Biochemist: How does a binder cover a largely greasy helical surface that has charged residues along its edges? The target is a MerR family transcriptional regulator from Pseudomonadota, and the binder is a nanobody.

Target: MQTDITLSFEEIVRIGQCRREWLLELIEEDIISIEGRPEQAQFSGFQLARVRRAARISRDFDAGIPALGLIMRLLDEVEELRKPRPQADAAETV

Starting nanobody: QWQLVESGGGLVQAGGSLRLSCTASGFTNDPLVMGWYRQTAGNEREWVAFIFIDGTLAYADSVEGRFTISRDNAKNTVYLQMNSLKPEDTAVYYCAALYLDLVTGKVNVYWGQGTPVTVSS

In silico complex, binder last:
Amino acid sequence: MQTDITLSFEEIVRIGQCRREWLLELIEEDIISIEGRPEQAQFSGFQLARVRRAARISRDFDAGIPALGLIMRLLDEVEELRKPRPQADAAETV
Amino acid sequence: QWQLVESGGGLVQAGGSLRLSCTASGFTNDPLVMGWYRQTAGNEREWVAFIFIDGTLAYADSVEGRFTISRDNAKNTVYLQMNSLKPEDTAVYYCAALYLDLVTGKVNVYWGQGTPVTVSS
Repeated sequence: MQTDITLSFEEIVRIGQCRREWLLELIEEDIISIEGRPEQAQFSGFQLARVRRAARISRDFDAGIPALGLIMRLLDEVEELRKPRPQADAAETV
Repeated sequence: QWQLVESGGGLVQAGGSLRLSCTASGFTNDPLVMGWYRQTAGNEREWVAFIFIDGTLAYADSVEGRFTISRDNAKNTVYLQMNSLKPEDTAVYYCAALYLDLVTGKVNVYWGQGTPVTVSS
């Protein structure tokens, strides 16, 4: 069992110290992925961490939502390359 | 020590053109994104144009179609070609670059000193 927390939309806004409208934009652009409507969604600790990282970048490098999305995707790619490979590694054939 | 050095600013009449340059030196890796902000008196800095490490370009709506960002990887230099300039484009233009520290995982933003652009009527 993973040690995930579950948070409501309002809890993410409060803990992440972000504007509701801004978080909705992250969801609309699939920077934060959810199931169903935001007001009914359950958010994981991973998603909270993503919101917090996006907020820090937006404060330091205010670049609009499309640019933020690309930055977040590039960061995901770099973080994946930095991690030790798990046992069930999906090998890439070239 | 790292540096971001801007050049190319100046005084130009409305309808004219300028080309800004920003050269990065002293960094150990390539930036994730590099580009330009501008700031008018009494206002917050606003982004203008970016070029990403994968070659993707982004422009603010107010400059799209008039400004073009490009990169010369051999010189670690990013250019902003500004055409059809308007008095509203008058600002100090800042080069900015976003780097990921591969050891710590922290994202850092670096700024140039700014190059003034004045567009007169």

Structural biologist: All structures and binding effects here are computed, not measured. Numbering runs sequentially along each chain. Initially, the nanobody's Val33 and Leu98 rest against target Phe61 and Ile71, its CDR2 loop covers Ala67, Leu70 and Leu74, and CDR3 extends toward Arg82. Each variant is built on and compared with the incumbent, the best design so far.

Biochemist: Could Val33→Ile boost the nanobody's predicted affinity?

Structural biologist: No, it is predicted to reduce binding. Val33, in CDR1, may have little spare room against target Phe61 and Ile71, but the variant cannot be placed reliably enough to confirm crowding.

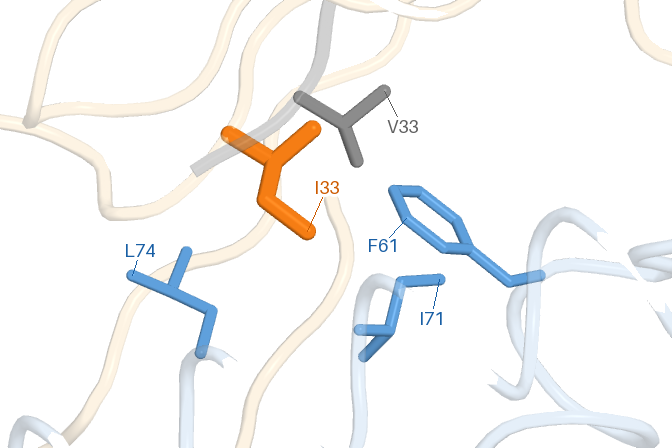
Val33→Ile, with the old side chain gray, the new one orange, and target Phe61, Ile71 and Leu74 blue. Dashes in these pictures mark polar contacts in a single prediction; the discussion ignores those that don't recur across predictions.

Biochemist: What happens with Phe52→Lys?

Structural biologist: Binding is expected to deteriorate. This CDR2 ring lies against target Ala67 and Leu70, nonpolar neighbours that would presumably accommodate a charge poorly. The lysine's position is uncertain.

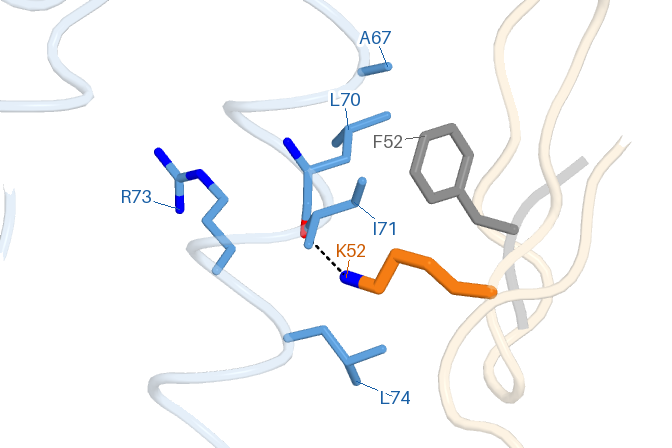
Phe52→Lys beside target Ala67, Leu70 and Leu74.

Biochemist: How does Leu98→Phe/Gly105→Gln affect the favourability of binding?

Structural biologist: It is predicted to fall. In CDR3, Leu98 meets target Phe61 and Ile71, while Gly105's backbone hydrogen-bonds to target Arg53. Either larger residue could disturb that fit, and no dependable structure tells us which.

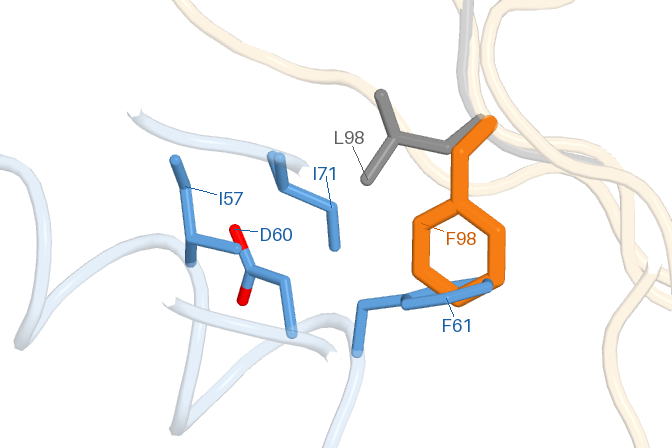
Leu98→Phe overlaid on the incumbent's pose, with target Ile57, Phe61 and Ile71.

Biochemist: Could Phe52→Trp cost the binder some grip?

Structural biologist: Yes, the predicted grip loosens. Tryptophan remains aromatic but may be too bulky beside target Ala67 and Leu70, though its placement is unresolved.

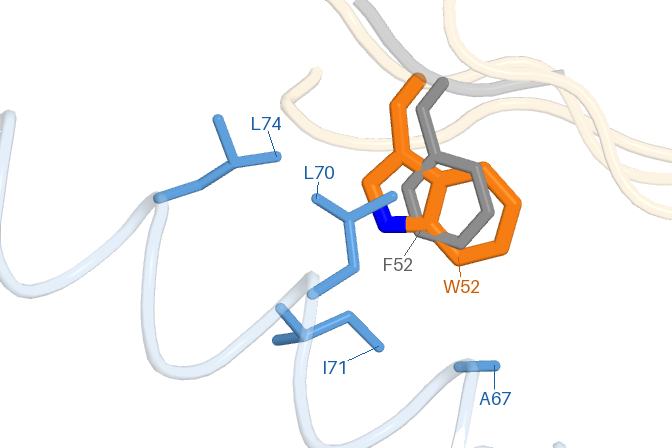
Phe52→Trp near target Ala67, Leu70 and Leu74.

Biochemist: Judge Val33→Gln/Leu100→Val: does binding drop?

Structural biologist: Yes, it drops in the prediction, and the bound arrangement is unclear. Glutamine may bring unsatisfied polar groups against target Phe61 and Ile71, while shortening CDR3's Leu100 could weaken packing with target Leu75 and Val78.

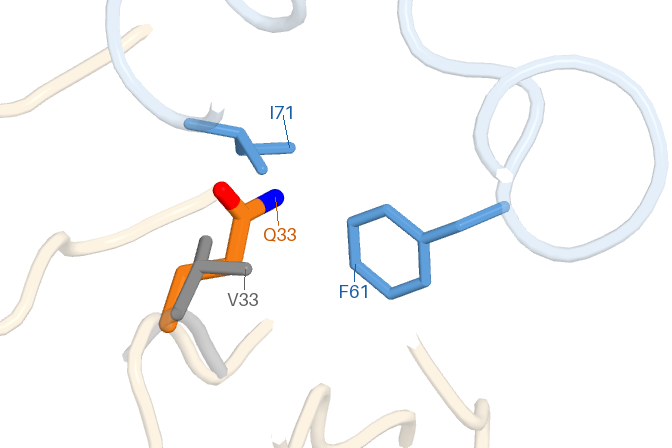
Val33→Gln overlaid on the incumbent's pose, with target Phe61 and Ile71.

Biochemist: Before I order Met34→Val/Asp54→Glu, does it hurt binding?

Structural biologist: No, it is predicted to help, and becomes the incumbent. Neither residue at CDR1 position 34 steadily contacts the target, and both acids at CDR2 position 54 only graze target Leu70. Framework Trp111 gains a hydrogen bond to the target backbone at Asp60, while framework Tyr37 loses one at Asp62. That suggests an indirect adjustment, which I cannot assign to either mutation.

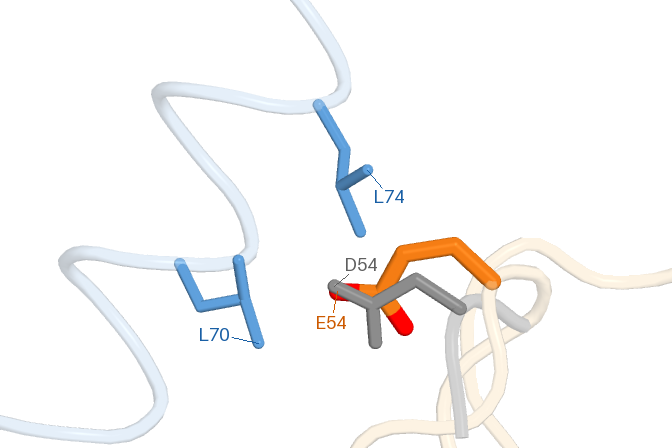
Asp54→Glu near target Leu70 and Leu74.

Biochemist: Could Val33→Ala/Leu57→Ile strengthen binding?

Structural biologist: No, binding is expected to weaken greatly. The binder's Leu57 has no stable contact, so I suspect alanine leaves a gap against target Phe61 and Ile71. With paired mutations and no trustworthy pose, that remains an inference.

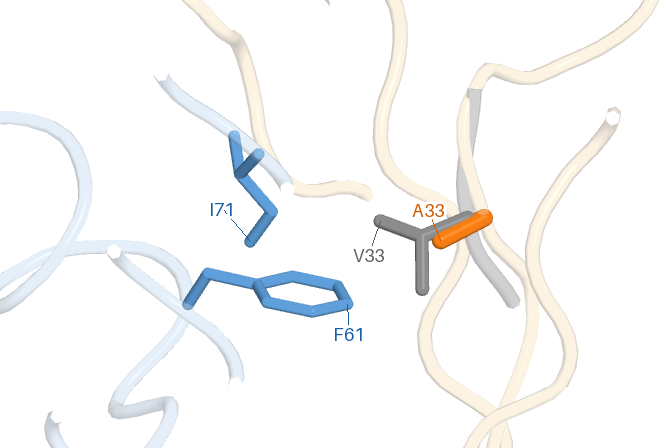
Val33→Ala overlaid on the incumbent's pose, with target Phe61 and Ile71.

Biochemist: What happens when the binder carries Thr56→Ile/Val107→Trp?

Structural biologist: Modelled binding worsens. Position 56 still meets target Leu70. At CDR3 position 107, tryptophan trades target Leu75 for Arg53, Arg56 and Ile57, adding a backbone hydrogen bond to Arg56. Elsewhere, binder Leu32 gains target Leu74, but packing is lost at target Asp62, Ala67 and Ile71. The large ring may shift the whole fit.

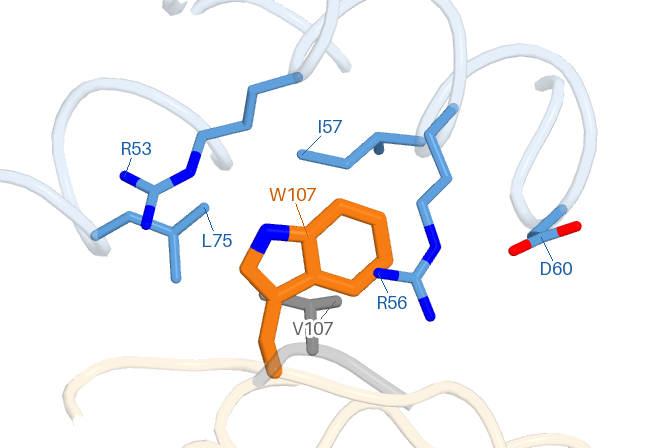
Val107→Trp among target Arg53, Arg56, Ile57 and Leu75.

Biochemist: How does the favourability of binding respond to Leu32→Ile/Glu54→Asp?

Structural biologist: It rises sharply in the prediction, and both mutations carry forward. CDR1's Leu32 touches target Leu75, whereas isoleucine spans Leu74, Leu75 and Val78. The restored Asp54 meets target Leu74, and binder Leu100 and Leu102 gain packing against Glu79 and Arg82, respectively. Isoleucine's branching may suit this nonpolar helix face, though its contribution is not isolated.

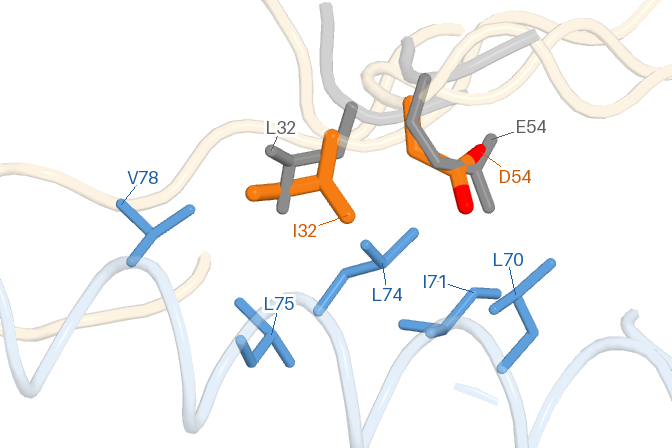
Leu32→Ile/Glu54→Asp beside target Leu70, Leu74, Leu75 and Val78.

Biochemist: Could Val34→Tyr loosen the grip?

Structural biologist: Yes, it is expected to. Neither side chain steadily touches the target, and framework Trp47 even gains contact with target Ala63, so the contacts do not explain the loss.

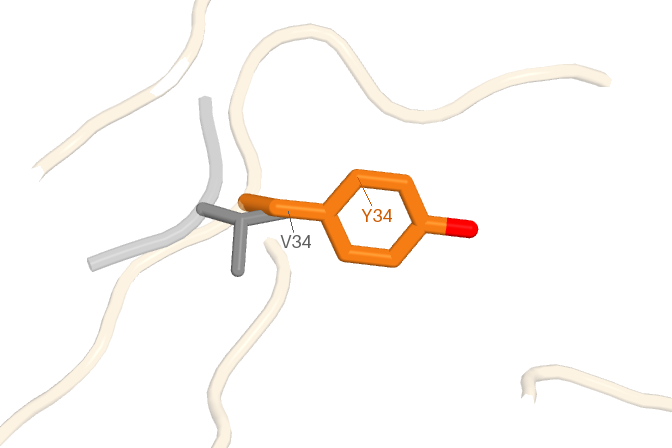
Val34→Tyr, with no target residue close enough to draw.

Biochemist: Does binding drop with Val33→Ala/Lys106→Glu?

Structural biologist: Yes, predicted binding drops. Alanine keeps target Phe61 but loses Ile71, while position 106 has no lasting contact either way. This is consistent with valine filling a space that alanine cannot, although the charge reversal could also matter.

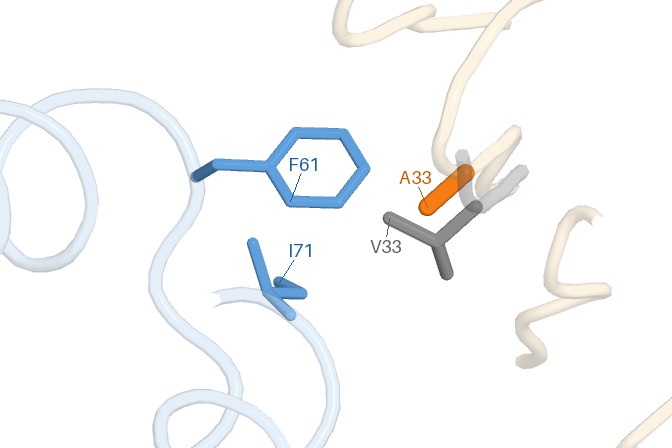
Val33→Ala facing target Phe61 and Ile71.

Biochemist: Before Val34→Met/Leu102→Glu goes on the order sheet, does it hurt?

Structural biologist: Yes, binding is expected to suffer, even though Glu102 adds a salt bridge to target Arg82. Met34 makes no steady contact, while binder Tyr37 regains its bond to Asp62 and binder Trp47 meets Ala63. These gains leave the loss unexplained, though a salt bridge may not repay the cost of stripping water from its charges.

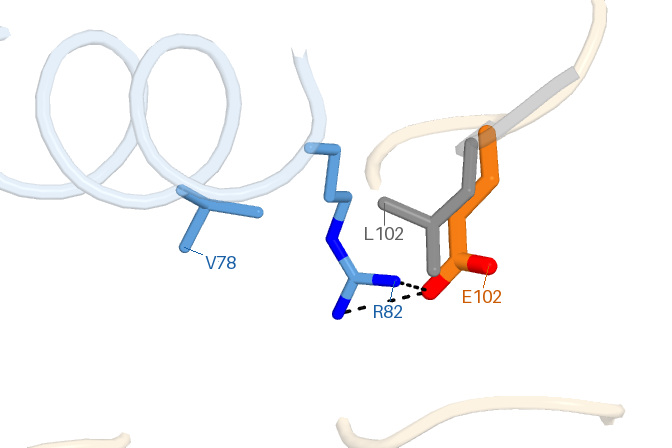
Leu102→Glu near target Val78 and Arg82.

Biochemist: Could Ala58→Met boost affinity?

Structural biologist: Yes, it is predicted to, and this variant becomes the incumbent. Alanine at this CDR2 position makes no steady contact, whereas methionine reaches target Ala67. Its long, flexible side chain plausibly extends the nonpolar interface.

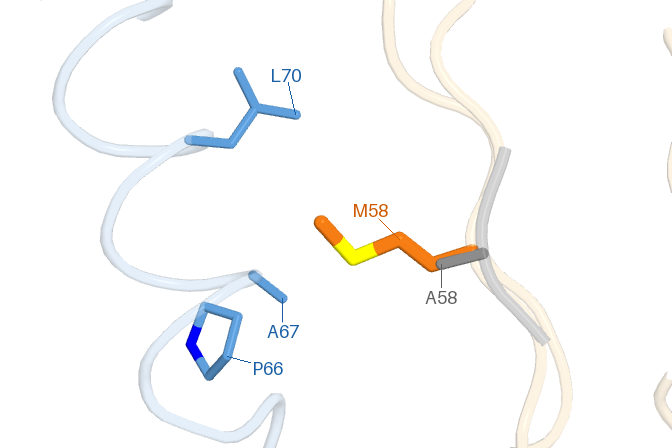
Ala58→Met beside target Pro66, Ala67 and Leu70.

Biochemist: What does Tyr99→Arg do to binding?

Structural biologist: It is expected to stay about level, so Tyr99 remains. Neither residue at this CDR3 position engages the target consistently, and a new contact between binder Met58 and target Leu70 brings no evident benefit.

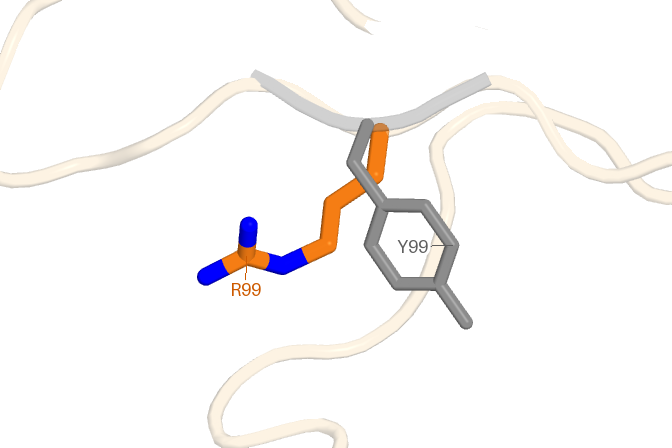
Tyr99→Arg, with no target residue close enough to draw.

Biochemist: How does Ile53→Leu affect the favourability of binding?

Structural biologist: It is computed to be essentially unaffected, and the incumbent stays. Packing against target Leu74 gives way to glancing contacts with Leu74 and Val78, suggesting some tolerance at this CDR2 position.

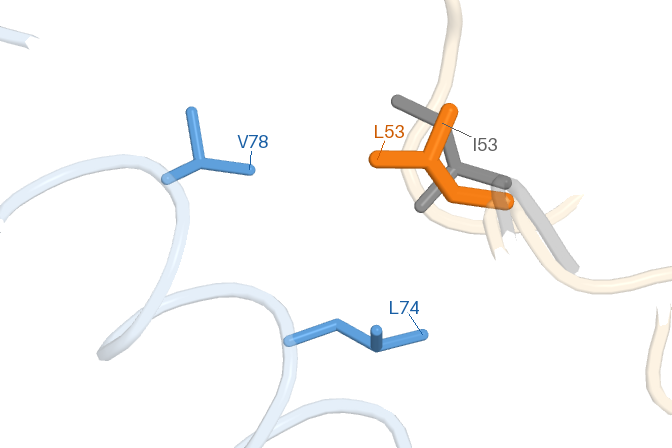
Ile53→Leu near target Leu74 and Val78.

Biochemist: Could Gly35→Arg/Asp54→Asn cost some grip?

Structural biologist: Yes, the modelled grip loosens severely. CDR1's Gly35 only brushes target Phe61, whereas arginine presses against it and hydrogen-bonds to its backbone. Asn54 retains target Leu74 and binder Trp111 gains packing with Asp60, but binder Ile32 loses Ile71. I suspect the cost lies in putting a large, charged group beside Phe61, though the mutations are not separated.

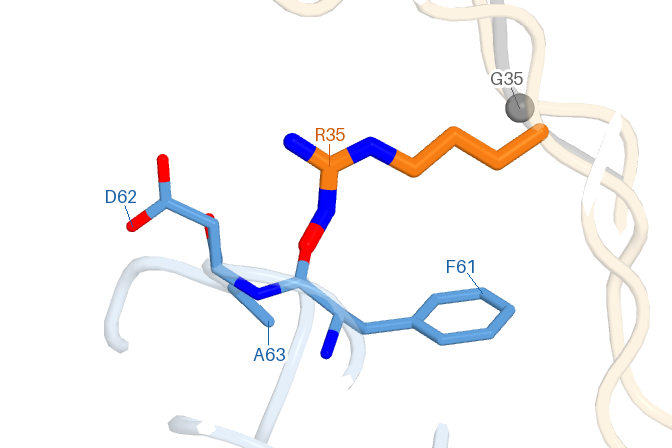
Gly35→Arg beside target Phe61, Asp62 and Ala63.

Biochemist: Judge Asn29→Gln/Leu57→Ile: does binding fall?

Structural biologist: No, predicted binding holds about steady, and neither mutation is kept. These conservative changes in CDR1 and CDR2 make no persistent contact before or after, although binder Ile32 slips off target Ile71.

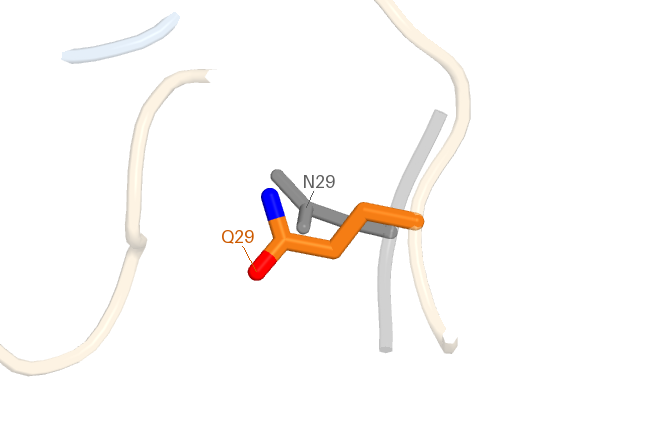
Asn29→Gln, with no target residue close enough to draw.

Biochemist: If I order Asp54→Val/Leu100→Tyr, does binding suffer?

Structural biologist: No, the pair is predicted to be roughly neutral, so the incumbent stands. Val54 still meets target Leu74, and Tyr100 adds target Arg82 to Leu75, Val78 and Glu79. However, binder Ile32 loses Ile71 and Val78, and binder Ile53 loses Leu74, so gains and losses may cancel.

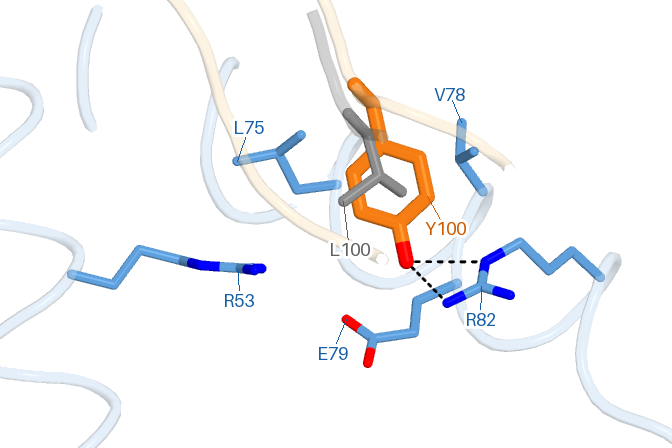
Leu100→Tyr among target Leu75, Val78, Glu79 and Arg82.

Biochemist: Which design ranks best overall?

Structural biologist: The one carrying Leu32→Ile/Met34→Val/Ala58→Met. It is predicted to bind far better than the start, and its interface is modelled with confidence.

Final nanobody: QWQLVESGGGLVQAGGSLRLSCTASGFTNDPIVVGWYRQTAGNEREWVAFIFIDGTLMYADSVEGRFTISRDNAKNTVYLQMNSLKPEDTAVYYCAALYLDLVTGKVNVYWGQGTPVTVSS

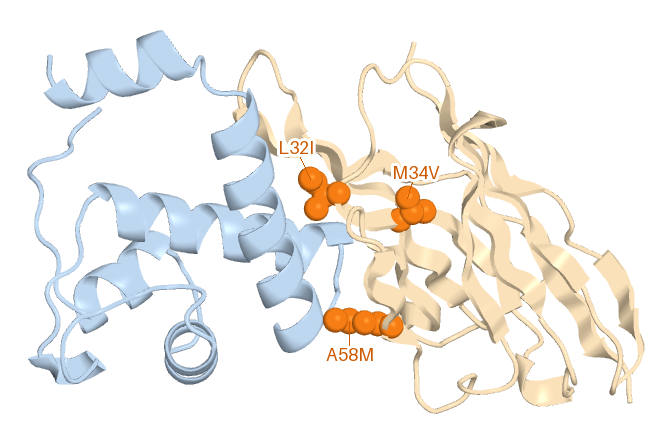
The final complex, with the target pale blue, the binder pale orange, and side chains that differ from the start as orange spheres.

Biochemist: What does this target want from a binder?

Structural biologist: The predictions favour closely fitted nonpolar side chains. Around target Phe61 and Ile71, that means the binder's Val33 and Leu98, with tiny Gly35 alongside. Along the target helix from Ala67 to Val78, they favour the binder's aromatic Phe50 and Phe52, flexible Met58, and branched Ile32 and Leu100. Hydrogen bonds complete the fit: binder Tyr37 and Trp111 reach the target backbone, and the backbones of binder Gly105 and Leu102 engage target Arg53 and Arg82. Valine appears preferable at binder position 34 despite making no steady contact, while positions 53 and 99 tolerate the substitutions tried.

The predictions argue against resizing the binder's Val33 or giving Phe52 a charge or a larger ring. Less certainly, because those mutations come in pairs, they discourage extra bulk at binder positions 35, 98 and 107. An added hydrogen bond or salt bridge does not ensure better predicted binding, so check what happens to the surrounding packing.